# Mutations in a minibinder against a rubrerythrin domain

The target is a rubrerythrin diiron-binding domain-containing protein from Mesotoga.

Target sequence: MITVGDMLDIALRIESVGYSYYQKLSEKTSGEVKSLFVKLATQEREHAAVFRKMLKDADNSLIAKDWEDNVGYLKSYAEISIFPRTESIDVPDNINKAISSAVEVEKDSIIFYSDLSSFIPDCKELKDIIEEERRHLHDLVKLYGSI

Starting binder: ESEEDKRDFELLKILFELLKEQFQKIIKAIQEGGDPKIIDAKFRRRKMLKEQIRDVVERLLKRNAERKKAAQ

A model of the two together, with the target as the first chain:
């Protein structure tokens, strides 16, 4: 069974792991690259605070109950496949490998948060977070290979 | 940033929107008690869109890495 609260808890975990990941990257870098990772870490922490507030306020109605514990929805959720990736907080020693791993998480986060927005209509905070995640993806892709 | 990169980032934006639209169609079909085989086909279409996103991201990463090697 899956609720909006369950999805918000996942979102909170993604942002918390992302904060730690970018903070560790900032400690391994300098100059403009460090400044980017500090910015990303700060924004992930701000996103976590937003998700924490949304989770506190969430209606815990069952999504799956209304959808007959639908196999099709569970298949789509499983295809997001971001849980195992967000449980890893080790930063690879190769900085470009670390960046490419972050790109994968940002891509999957955009997909996951977009799906979440279907259950929380007209949420400006979530729309803003999704747009910031798109900017994270853009910035990380541009950084890749430049170090 | 090359013109190819700009087109690929615009393509990613389009693909993310298409993926969201397909998910909304899947939600509606489930809520209306739609045919499981039709719903499964919609999930398969969504998987293809995810693979397209992966391919565009990989292309961007590869192109940027090649530019940096050439600049060394």
């Amino acid at each position: 069974m899956i609720t909006v609260g369950d999805m918000l808890d996942i979102a909170l975990r993604i942002e918390s792991v992302g904060y730690s990941y970018y903070q560790k990257l900032s400690e391994k870098t300098s100059g403009e690259v460090k400044s980017l990772f500090v910015k990303l870490a700060t924004q992930e922490r701000e996103h976590a605070a937003v998700f924490r507030k949304m989770l506190k306020d969430a209606d815990n109605s069952l999504i799956a109950k209304d959808w007959e514990d639908n196999v099709g929805y569970l298949k789509s959720y499983a295809e997001i496949s971001i849980f195992p990736r967000t449980e890893s907080i080790d930063v690879p020693d190769n900085i470009n490998k670390a960046i490419s791993s972050a790109v994968e998480v940002e891509k999957d986060s955009i997909i996951f948060y977009s799906d979440l927005s279907s259950f929380i209509p007209d949420c400006k905070e979530l729309k803003d977070i999704i747009e910031e995640e798109r900017r994270h993806l853009h910035d990380l892709v541009k950084l890749y290979g430049s170090i | 940033e090359s013109e190819e990169d700009k087109r690929d980032f615009e393509l990613l934006k389009i693909l993310f929107e298409l993926l969201k639209e397909q998910f909304q169609k899947i939600i509606k079909a489930i809520q209306e008690g739609g045919d499981p085989k039709i719903i499964d086909a919609k999930f398969r279409r969504r998987k293809m869109l995810k693979e397209q996103i992966r391919d565009v991201v990989e292309r961007l990463l590869k192109r940027n890495a090649e530019r940096k090697k050439a600049a060394q």

All structures and binding outcomes here are computed predictions, not measurements.

## Design 1: F16S

Q: The binder's Phe16, in helix 1, rests against target Ile110, Ile111 and Leu137. What is the predicted net effect of F16S on binding?

A: A net loss, so the starting binder remains the running best. No reliable pose emerges. Small, polar serine probably leaves this hydrophobic patch uncovered.

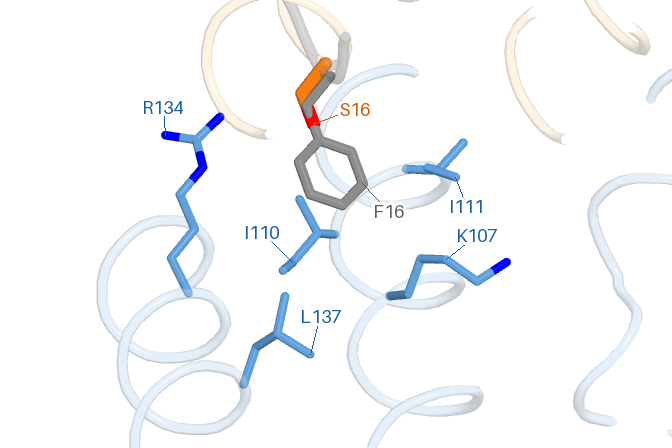
F16S near target Ile110, Ile111 and Leu137, with the old side chain gray, the new one orange and target residues blue. In every panel, a dashed line is a polar contact in that particular model; the text follows the consensus of the predictions, so the two can differ.

## Design 2: N64H

Q: Binder Asn64, in helix 2, hydrogen-bonds to the backbone of target Val141. Does N64H improve predicted recognition?

A: No, it worsens, and the binder's placement is uncertain. The bulkier histidine may be unable to reproduce the amide's bonding geometry.

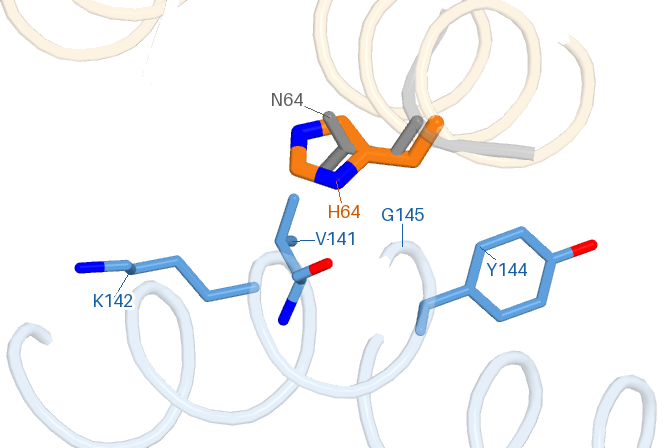
N64H near target Val141, Lys142 and Tyr144.

## Design 3: F23Y

Q: Binder Phe23, in helix 1, contacts target Asp115, Ser118 and Phe119. Should F23Y be considered a predicted downgrade?

A: Yes, a large one, with no trustworthy pose. The added hydroxyl may be hard to accommodate against the target.

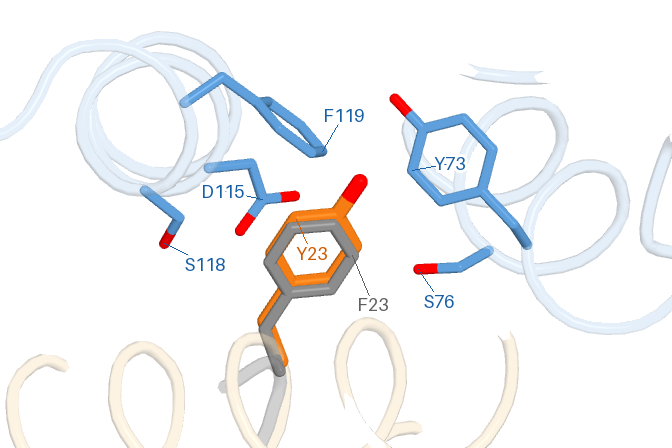
F23Y laid onto the earlier design's pose, near target Asp115, Ser118 and Phe119.

## Design 4: F16I

Q: F16I puts a branched hydrocarbon in place of the binder ring covering target Ile110, Ile111 and Leu137. What is the computed net effect on binding?

A: A large loss, without a dependable pose. Hydrophobicity alone seems insufficient here.

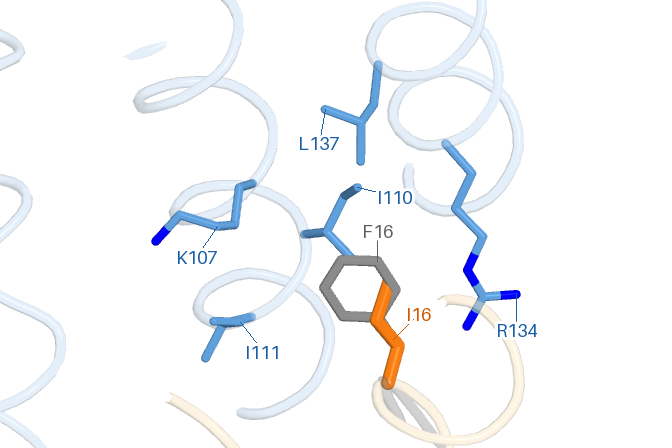
F16I laid onto the earlier design's pose, near target Ile110, Ile111 and Leu137.

## Design 5: R46E

Q: Binder Arg46, in helix 2, forms a salt bridge with target Asp115. Does R46E improve modelled recognition?

A: No, it worsens, and docking is uncertain. Glutamate presumably trades attraction to Asp115 for repulsion.

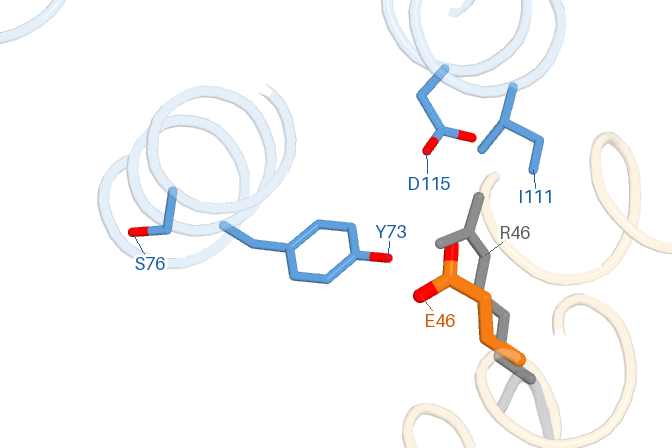
R46E near target Ile111 and Asp115.

## Design 6: F9W

Q: Binder Phe9, in helix 1, lies against target His138 and Val141. Is F9W a predicted downgrade?

A: No, an upgrade, and it becomes the running best. Trp9 keeps those contacts and also reaches target Leu137, so its larger ring likely buries more hydrophobic surface. Binder Glu1 meanwhile swaps a salt bridge with target Lys142 for a hydrogen bond to His138.

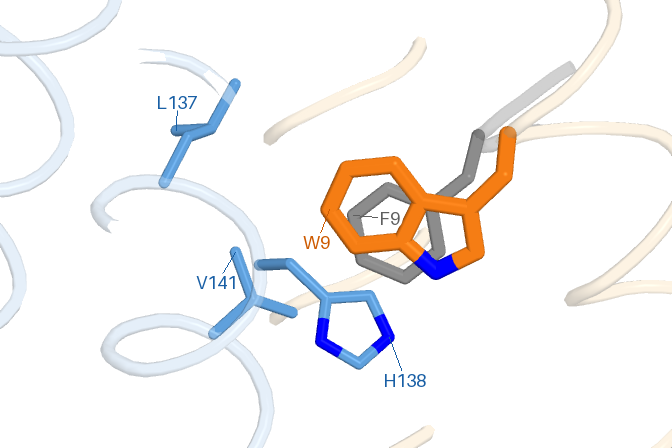
F9W near target Leu137, His138 and Val141.

## Design 7: R46H

Q: With Trp9 carried forward, binder Arg46 still pairs with target Asp115. What net effect on binding is predicted for R46H?

A: A large loss. His46 hydrogen-bonds to Asp115, but this short, mostly neutral residue is probably a poor substitute for arginine. Other contacts shift too, with binder Phe16 leaving target Ile111.

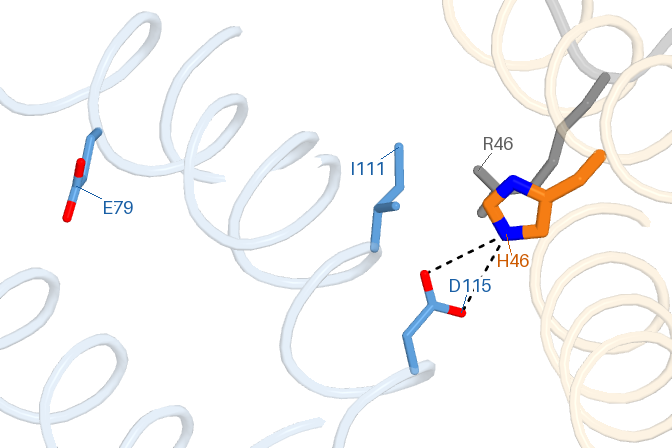
R46H near target Glu79, Ile111 and Asp115.

## Design 8: R46N

Q: R46N replaces the binder's salt-bridge partner for target Asp115 with an amide. Does predicted recognition improve?

A: No, it worsens sharply, and no credible pose appears. Asparagine likely lacks both the reach and the charge. Why these neutral replacements fall further than glutamate did on the starting binder is unclear.

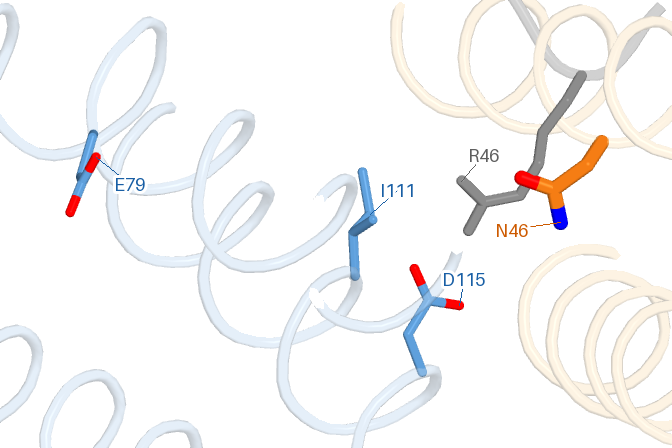
R46N near target Glu79, Ile111 and Asp115.

## Design 9: F16L

Q: Binder Phe16 still spans target Ile110, Ile111 and Leu137. Should F16L count as a computed downgrade?

A: Yes, a downgrade. Leu16 holds on to Ile110 but loses Ile111 and Leu137, suggesting that the patch needs the breadth of an aromatic ring.

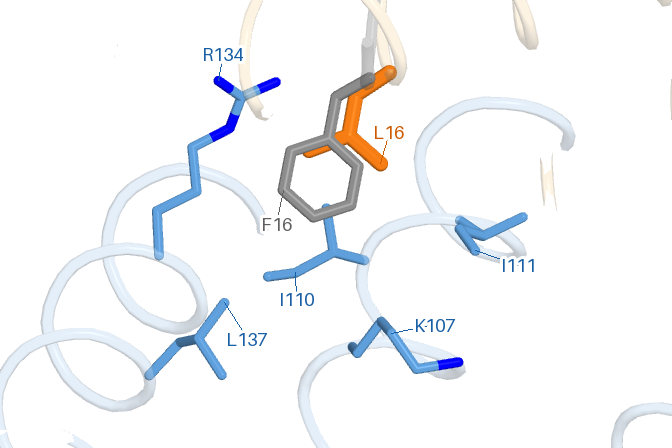
F16L near target Ile110, Ile111 and Leu137.

## Design 10: F23Y

Q: In the Trp9 binder, Phe23 touches target Asp115 and Phe119. What is the predicted net effect of F23Y on binding in this setting?

A: A large loss. Tyr23 retains both neighbours and adds target Trp67, while binder Phe43 leaves target Ser76. These contacts do not explain such a drop, though burying a hydroxyl without a partner could be costly.

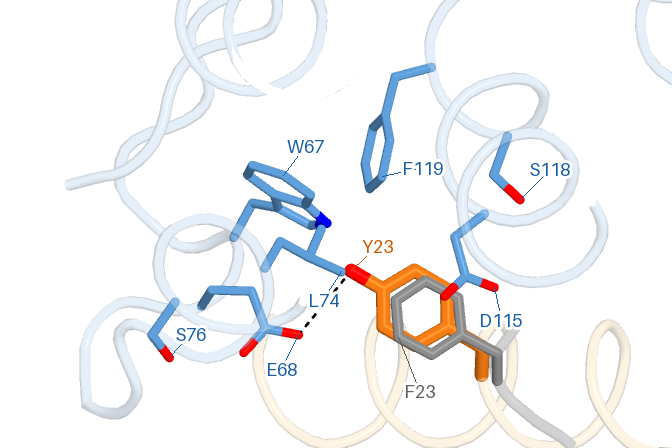
F23Y near target Trp67, Asp115 and Phe119.

## Design 11: E1P

Q: Glu1, in the binder's N-terminal loop, hydrogen-bonds to target His138. Does E1P improve modelled recognition?

A: No, it worsens greatly, leaving the pose unresolved. Proline's side chain cannot make that bond, although this alone hardly explains so large an effect.

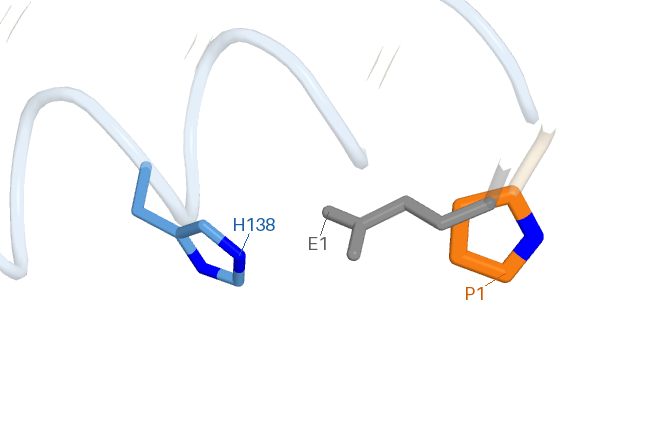
E1P near target His138.

## Design 12: R46K

Q: R46K substitutes another positive residue for the binder arginine paired with target Asp115. Is it a predicted downgrade?

A: Yes. Lys46 keeps the salt bridge, but binder Glu1 loses its bond to target His138, and binder Phe43 parts from target Ser76. Charge is apparently not enough; arginine's longer reach and flat guanidinium group may seat the binder better.

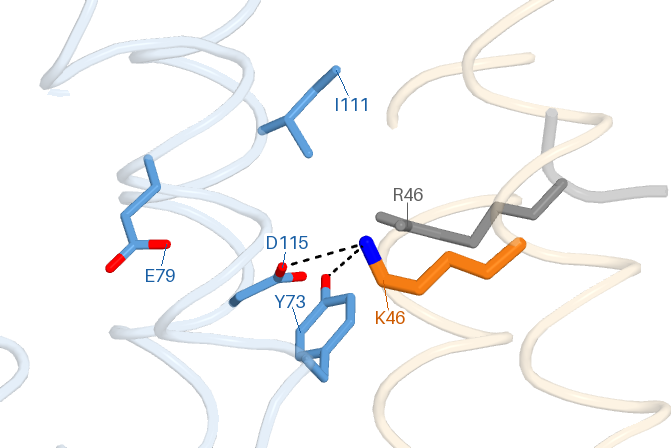
R46K near target Glu79, Ile111 and Asp115.

## Design 13: Q31R

Q: Binder Gln31, in helix 1, leans on target Trp67. What is the computed net effect of Q31R on binding?

A: A net gain, and the running best now carries both F9W and Q31R. Arg31 only grazes target Phe119, so the contacts leave the improvement unexplained.

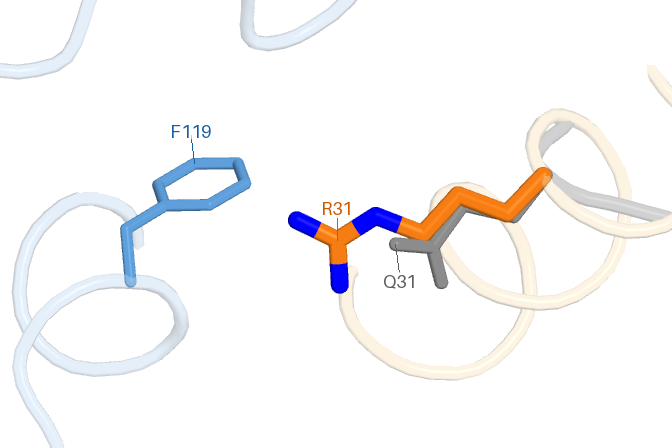
Q31R near target Phe119, with the old binder laid onto the new pose.

## Design 14: F16I

Q: In the binder with Trp9 and Arg31, Phe16 covers target Ile110, Ile111 and Leu137. Does F16I improve predicted recognition here?

A: No, it worsens. Like leucine, Ile16 keeps only Ile110, probably leaving the patch underfilled. Gains elsewhere, including a hydrogen bond from binder Gln24 to target Ser118, do not appear to compensate.

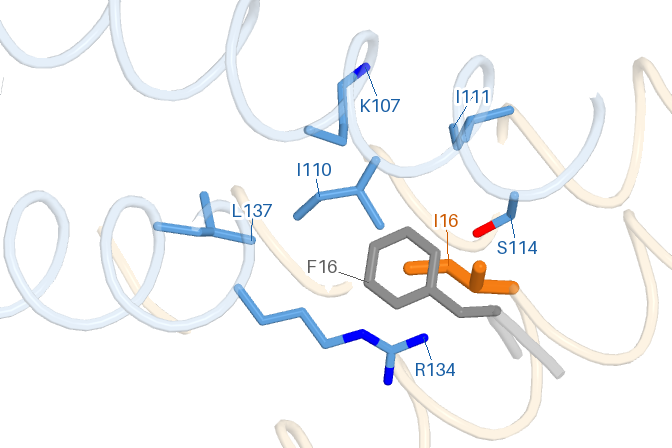
F16I near target Ile110, Ile111 and Leu137.

## Design 15: F23K

Q: Binder Phe23 sits against target Asp115, Ser118 and Phe119. Should F23K be considered a modelled downgrade?

A: Yes, a severe one, with no convincing pose. Lysine could in principle pair with Asp115, but together with the tyrosine results, this suggests that the site prefers a wholly nonpolar ring.

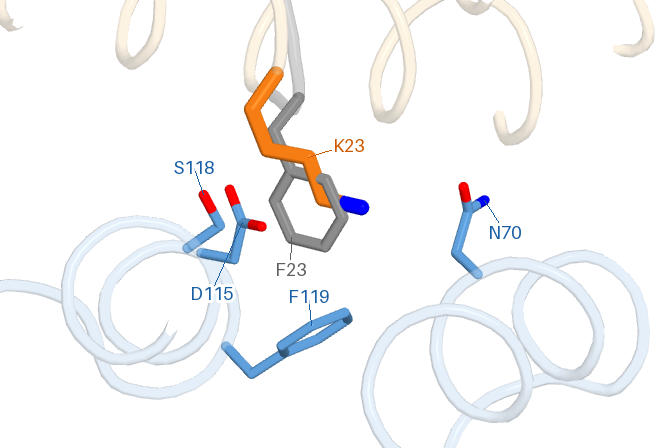
F23K near target Asp115, Ser118 and Phe119.

## Design 16: R54D

Q: Binder Arg54, in helix 2, makes only marginal contact with target Lys107. What is the predicted net effect of R54D on binding?

A: A large gain, making this the running best. Asp54 forms a salt bridge with Lys107, likely turning repulsion into attraction. Binder Lys20 also meets target Ser114, and binder Gln24 hydrogen-bonds to target Ser118. The gain comes despite like charges lying close together: Asp54 near target Glu104, and binder Lys50 near Lys107.

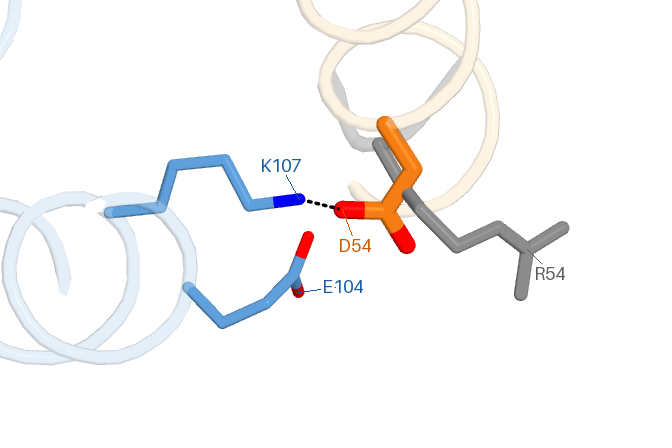
R54D near target Glu104 and Lys107.

## The best design overall

The best design is F9W+Q31R+R54D, predicted to bind far better than the starting binder, with a confidently modelled interface.

Final binder: ESEEDKRDWELLKILFELLKEQFQKIIKAIREGGDPKIIDAKFRRRKMLKEQIDDVVERLLKRNAERKKAAQ

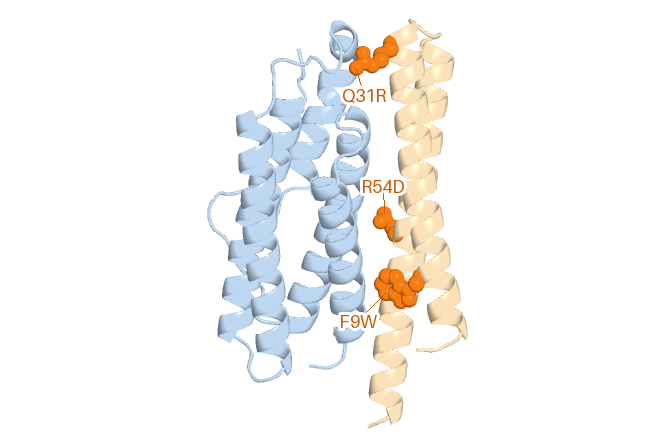
The final complex, with the target pale blue, the binder pale orange and side chains that differ from the start as orange spheres.

## What this target wants from a binder

The predictions favor aromatic residues along binder helix 1: tryptophan at 9 against target Leu137, His138 and Val141; phenylalanine at 16 across Ile110, Ile111 and Leu137; and phenylalanine at 23 beside Asp115 and Phe119.

On helix 2, they favor complementary charges, with arginine at 46 facing target Asp115 and aspartate at 54 facing Lys107, plus asparagine at 64 to bond with the target backbone around Val141.

Glutamate at binder position 1 and arginine at 31 are also preferred, for less certain reasons. In the final model, Glu1 hydrogen-bonds to target His138, and Arg31 to the backbone of target Ile63.

The predictions argue against smaller side chains at binder position 16, a hydroxyl or positive charge at 23, histidine at 64, proline at 1, and every replacement tried for Arg46, even lysine.